Minibinder variants against the 3'-5' exonuclease eri-1

The surface of the 3'-5' exonuclease eri-1 covered by this binder took in a loop from cysteine to asparagine, a helix carrying neighbouring tyrosines, a hydrophobic patch and a rim rich in lysine and arginine. The binder, 70 residues long, lay across it mainly through its second and third helices.

Target sequence (possibly a single domain): MVYVIVDLEATCWETRENRANETIEIGAVCIGNEGKWVDEFDTFVKPVTHPVLSEFCTQLTSITQEMVDDAPLFPEALDDFQQWINNCANGDQYVLCSWGYYDRVQFKNDCLLHNLPTQWLASHISLKHQYADIKNMRRPIGMKKALQKEGLFLSGTHHRGIDDAKNIADIFLIYQDFWTMPPNN

Starting binder: FLDELLADDDGDPISPENLRIAKYNAENLLRPFQGFLAAAIGSMTPEQVEALVREFKDAIRELRDYYFER

Predicted complex (target, then binder):
Amino acid sequence: MVYVIVDLEATCWETRENRANETIEIGAVCIGNEGKWVDEFDTFVKPVTHPVLSEFCTQLTSITQEMVDDAPLFPEALDDFQQWINNCANGDQYVLCSWGYYDRVQFKNDCLLHNLPTQWLASHISLKHQYADIKNMRRPIGMKKALQKEGLFLSGTHHRGIDDAKNIADIFLIYQDFWTMPPNN
Amino acid sequence: FLDELLADDDGDPISPENLRIAKYNAENLLRPFQGFLAAAIGSMTPEQVEALVREFKDAIRELRDYYFER
């Protein structure tokens, strides 16, 4: 079994826009058996409905217009991501892991926008909620607070998908014997 | 609905500006999903509906936390 730790960044606005947010970065880390750091994945994604990033989005994520203008559209970016997962898994099964449920919901929205299947998202766990259970906490906490609780630095640029995925993976490895996998079927 | 869900925090205060930003982006997360949800609910068990609603509520709370820490 391999564990695909994923973090998405999406378009966002500080004003009421009556829009749909679109993924602009897929960052991920694959963790193998016995906590092996197998590989990393990072791709930018070109949004289609609202291709010009807000200044707010760029300031928050550090993702520039040039980065997304040069990037694949979501269908190709997703195909690249899924091929990368299959290469990491090398015939084994995988589970998608994220800090909370936002990333799976955002993936579902992107797949719906592009008429792509969503069944591949069924095998998923929220590390945020399981972390709270493992630590016997009353409520889940954000990744930054969890890093601090474990005595870790937030490394890289916060709100960049690849850097946040790596930070989540560091927490994942500390508790690698405690995560509960999704039920089969 | 969103106002109640986003206001439920007994720890860290969030600025009115960041709460509005969280609400606006939560609306953008909900908007594409509404059509999917309407089509899918008829084929789901009550347990599946409850799990989906819980997943979505947690996703919206993640946006509040995301914008709290800007």

All structures and effects on binding were computed, and none was measured. Each step made one or more swaps in the binder and was compared with the reference, the best design up to that point.

Step 1. Tyrosine went in place of Arg70, the binder's last residue, which had no steady partner on the target. Computed binding went down sharply. The new ring only grazed target Lys145, and binder Tyr67 lost its packing against target Phe56. That loss may have contributed, though it hardly explained so large a drop.

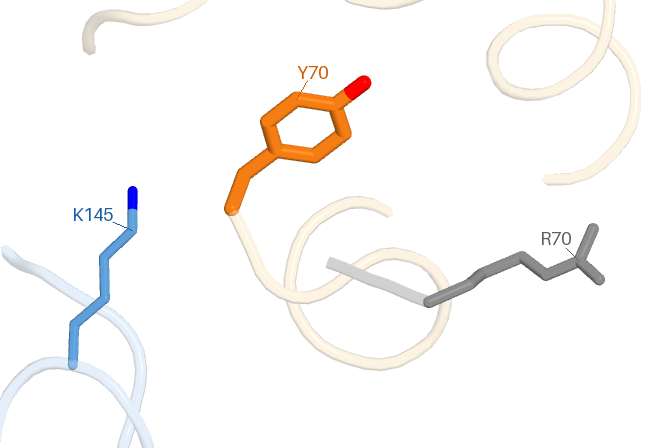
Tyrosine in place of Arg70 near target Lys145, with the old binder laid onto the new pose (old side chain gray, new one orange, target residues blue). Dashes in these pictures mark polar contacts in a single prediction; the text follows the consensus of the predictions, so the two can differ.

Step 2. Lysine was put in place of Phe68, a third-helix residue with no lasting target contact. Computed binding went up, and the variant became the reference. Lys68 sat near target Lys145, a pairing of like charges that would normally be unfavorable, so the contacts did not account for the gain.

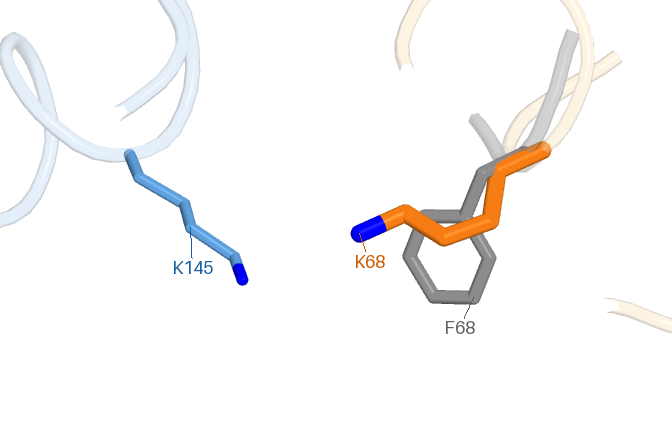
Lysine in place of Phe68, beside target Lys145.

Step 3. This step put lysine in place of Tyr24, isoleucine in place of Asn25 and leucine in place of Glu55. In the second helix, Tyr24 had rested on target Thr15 and Arg16, while Asn25 touched target Cys12 and hydrogen-bonded to Asn21 and the Trp13 backbone. Glu55, in the third, had lain against target Tyr101 and Val105 and paired with Arg104 and Lys108. Computed binding fell steeply. The variant could not be placed reliably, perhaps because the hydrophobic replacements could not supply those polar bonds.

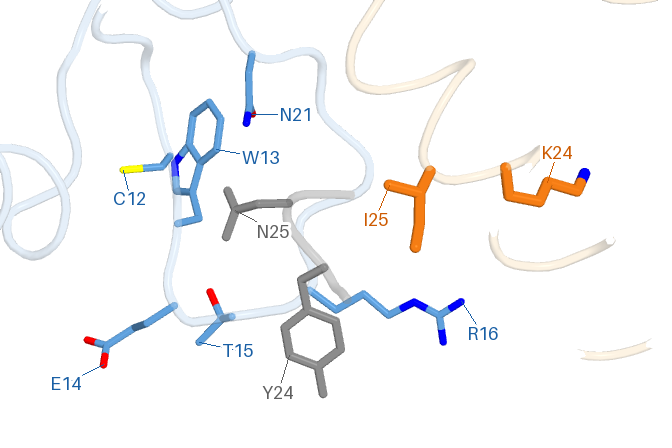
Isoleucine in place of Asn25 and lysine in place of Tyr24, overlaid on the earlier pose, with target Cys12 to Arg16 and Asn21.

Step 4. Aspartate went in place of Glu62, a third-helix residue that had leaned on target Tyr102 and bonded to its backbone, close to the like charge of target Asp103. Computed binding rose, making this the reference. Asp62 nestled against target Gly100 and Tyr102, hydrogen-bonded to the Tyr101 and Tyr102 backbone, and formed a salt bridge with Lys128. Binder Asp65 also paired with that lysine and binder Glu69 met target Lys144, though binder Asp58 lost its hydrogen bond to target His129. The shorter acid probably fitted better at the start of the target helix, where backbone amides can bind a carboxylate.

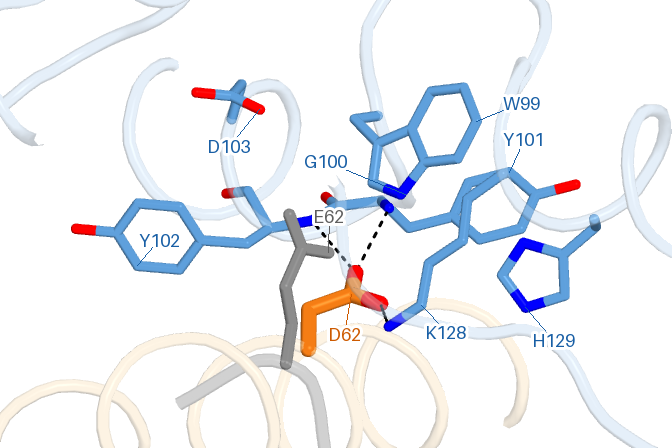
Aspartate in place of Glu62, with target Trp99 to Asp103, Lys128 and His129.

Step 5. The swaps were leucine in place of Pro32, serine in place of Phe33 and serine in place of Asp62. In the second helix, Pro32 had touched target Ala20 and Asn109, and Phe33 had covered target Val105 while its backbone bonded to Asn109. Asp62 had held the start of the target helix. Computed binding went far down, and no dependable pose emerged. Loss of the carboxylate was a plausible cause, but could not be separated from the other swaps.

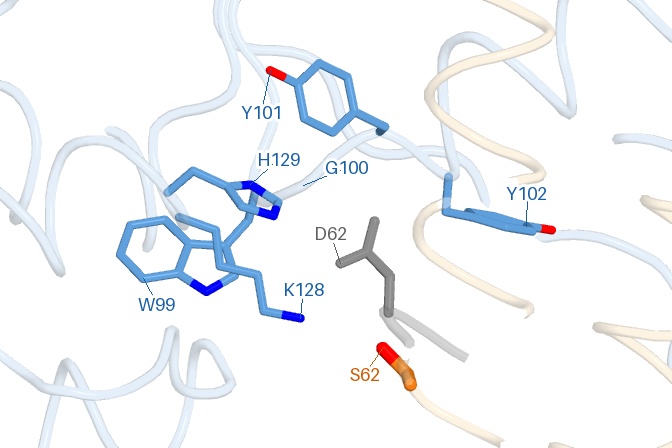
Serine in place of Asp62, overlaid on the earlier pose, with target Trp99 to Tyr102 and Lys128.

Step 6. Glutamate was tried in place of Leu52, which only brushed target Lys108 from the third helix. Computed binding stayed about level, and the swap was not kept. Glu52 made a salt bridge with that lysine, but the backbone of binder Leu29 and Phe33 no longer bonded to target Asn109. Gains and losses may have cancelled.

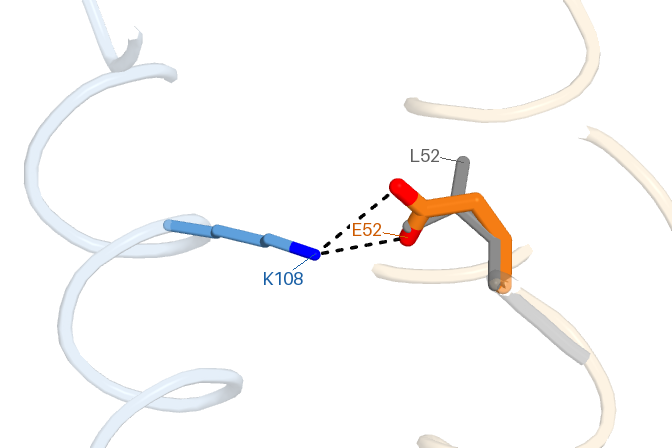
Glutamate in place of Leu52, beside target Lys108.

Step 7. Leucine went in place of Asp62, the partner of target Lys128 and of the backbone at target Tyr101 and Tyr102. Computed binding dropped heavily, leaving the binder's placement uncertain. Leucine is branched much like aspartate, but its side chain forms neither hydrogen bonds nor salt bridges, which suggested that this site depended on the carboxylate.

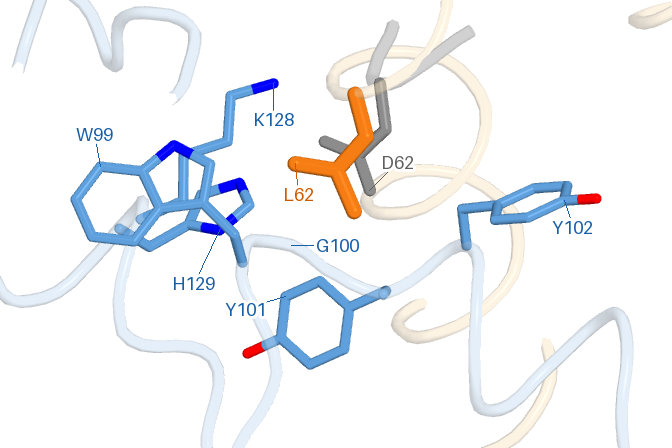
Leucine in place of Asp62, overlaid on the earlier pose, with target Trp99 to Tyr102 and Lys128.

Step 8. This variant carried tyrosine in place of Ala59, serine in place of Asp65 and tyrosine in place of Arg70. Ala59 had sat against target Tyr102 and Val105, Asp65 had paired with target Lys128 and touched Gly142, and Arg70 by now lay on target Phe56 and Leu60. The result was a large fall in computed binding, with no trustworthy pose. Crowding at position 59 was possible, although Tyr70 had already fared badly alone.

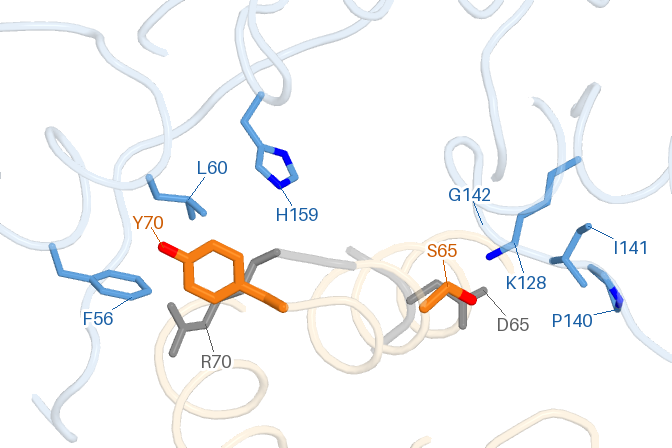
Serine in place of Asp65 and tyrosine in place of Arg70, overlaid on the earlier pose, with target Phe56, Leu60, Lys128 and Gly142.

Step 9. Histidine went in place of Phe33, glutamine in place of Ala39 and aspartate in place of Glu69. Phe33 had contacted target Val105 and Asn109, Ala39 had no regular partner, and Glu69 had lain along target Gly142 and Lys144, bonding to the Lys145 backbone. Computed binding went down. His33 hydrogen-bonded to target Asn109 but left Val105, Gln39 found no partner, and Asp69 kept only target Lys144. Binder Phe36 also came away from target Lys108. Thinner packing overall may have been responsible.

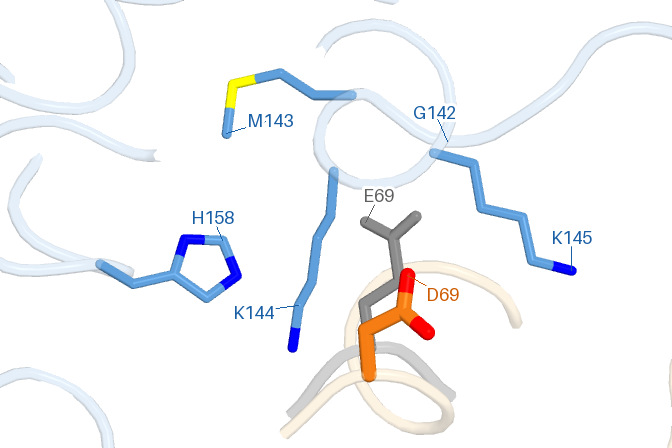
Aspartate in place of Glu69, with target Gly142 to Lys145 and His158.

Step 10. The swaps were valine in place of Pro32, asparagine in place of Phe36 and glutamate in place of Leu52. Pro32 had met target Ala20 and Asn109, Phe36 had rested on target Lys108 and Thr118, and Leu52 had skimmed that lysine. Computed binding went up, and all three swaps entered the reference. Val32 kept proline's partners, Asn36 hydrogen-bonded to target Asn109 and touched Leu112, and Glu52 paired with target Lys108. Since Glu52 alone had changed little, the gain probably involved one or both second-helix swaps.

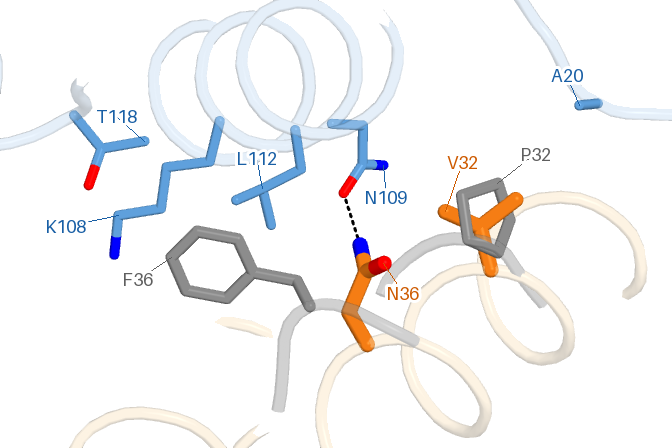
Asparagine in place of Phe36 and valine in place of Pro32, with target Ala20, Lys108, Asn109, Leu112 and Thr118.

Step 11. Methionine was put in place of Leu29, which reached from the second helix to target Tyr102 and Val105. Computed binding hardly moved, so leucine stayed. Met29 retained only the tyrosine contact, which was apparently enough for a hydrophobic side chain of similar size.

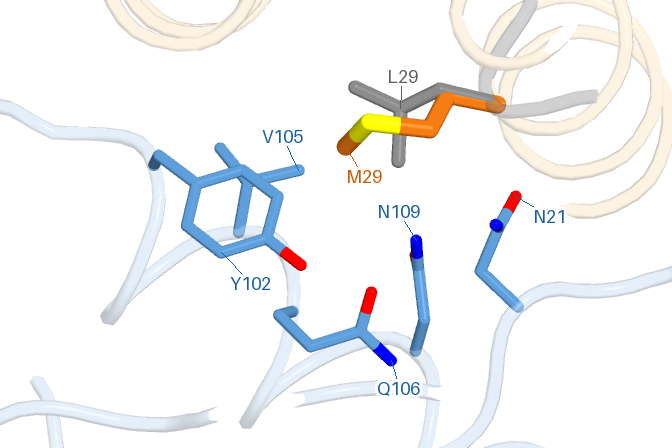
Methionine in place of Leu29, with target Asn21, Tyr102, Val105, Gln106 and Asn109.

Step 12. Aspartate alone went in place of Glu69, which had touched target Gly142 and Lys144 and hydrogen-bonded to the backbone from Met143 to Lys145. Computed binding was essentially unchanged, and the reference stood. The shorter Asp69 lost those bonds and touched only target Lys144. The bonds therefore seemed dispensable, hinting that the decline in step 9 involved the other swaps.

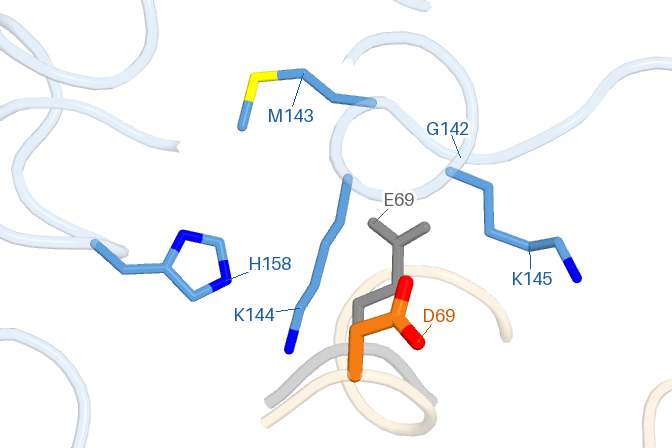
Aspartate in place of Glu69, beside target Gly142 to Lys145 and His158.

Step 13. This step put asparagine in place of Asp9, isoleucine in place of Glu52 and glutamate in place of Arg70. Asp9, in a loop, had paired with target Arg138 and Glu52 with target Lys108, while Arg70 lay over target Phe56 and Leu60. Computed binding went down a long way, and the pose was unresolved. Lost salt bridges or an acid beside the hydrophobic patch could each have contributed.

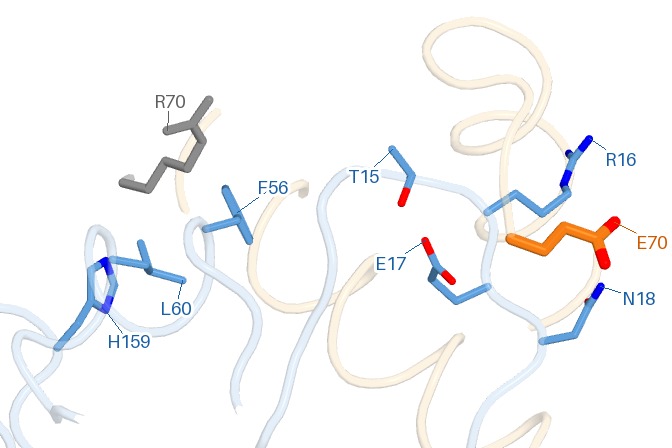
Glutamate in place of Arg70, overlaid on the earlier pose, with target Thr15 to Asn18, Phe56, Leu60 and His159.

Step 14. Methionine was tried in place of Ile21, a second-helix residue set against target Glu14 and Phe56. Computed binding held about steady, and isoleucine was retained. Met21 reached the same partners, suggesting that either hydrophobic shape would serve.

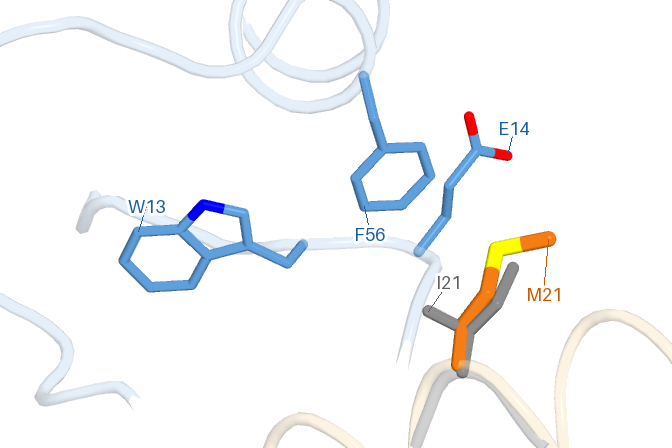
Methionine in place of Ile21, with target Trp13, Glu14 and Phe56.

Step 15. Phenylalanine went in place of Asn25, glutamate in place of Asp62 and valine in place of Tyr67. Asn25 had bonded to target Trp13 and Asn21, Asp62 had engaged the target helix and Lys128, and Tyr67 had leaned on target Phe56. Computed binding sank markedly. Phe25 lay against target Cys12, Asn21 and Tyr102 without hydrogen bonds, and binder Asn28 lost its bond to target Asn21. Glu62 kept the backbone bonds but lacked the salt bridge, and Val67 made no stable contact. Any of these losses may have mattered.

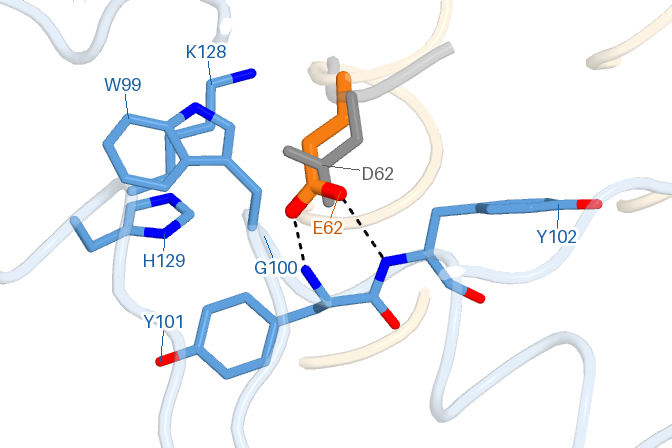
Glutamate in place of Asp62, with target Trp99 to Tyr102, Lys128 and His129.

The best design was the reference from step 10, carrying Val32, Asn36, Glu52, Asp62 and Lys68. Its computed binding was far above that of the starting binder.

Final binder: FLDELLADDDGDPISPENLRIAKYNAENLLRVFQGNLAAAIGSMTPEQVEAEVREFKDAIRDLRDYYKER

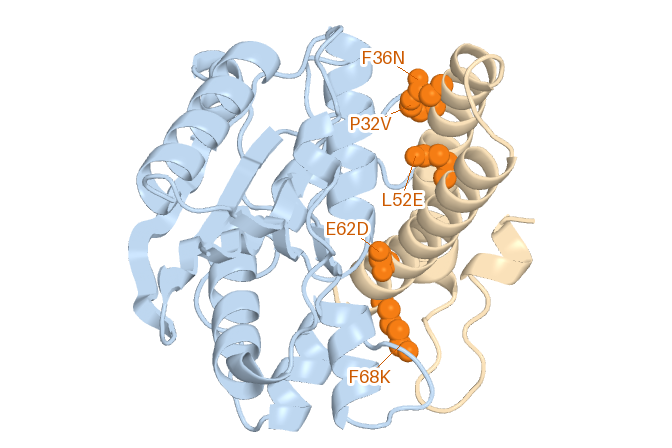
The whole final complex, with the target pale blue, the binder pale orange and side chains that differ from the start as orange spheres.

The predictions most clearly favored aspartate at binder position 62, meeting target Lys128 and the backbone of Tyr101 and Tyr102. They also favored Val32, Asn36 and Glu52 as a set, and lysine over phenylalanine at 68 for no evident reason. Medium-sized hydrophobic side chains served at 21 and 29, and either acid at 69. The favored designs kept binder Tyr24 and the hydrogen-bonding Asn25 against the target loop, acids at 9, 55 and 65 facing basic residues, a small side chain at 59, and Tyr67 and Arg70 on the hydrophobic patch, though most of these were tested only in combination. The predictions weighed against leucine at 62 and tyrosine at 70, and against combined swaps that stripped hydrogen bonds and salt bridges from the interface.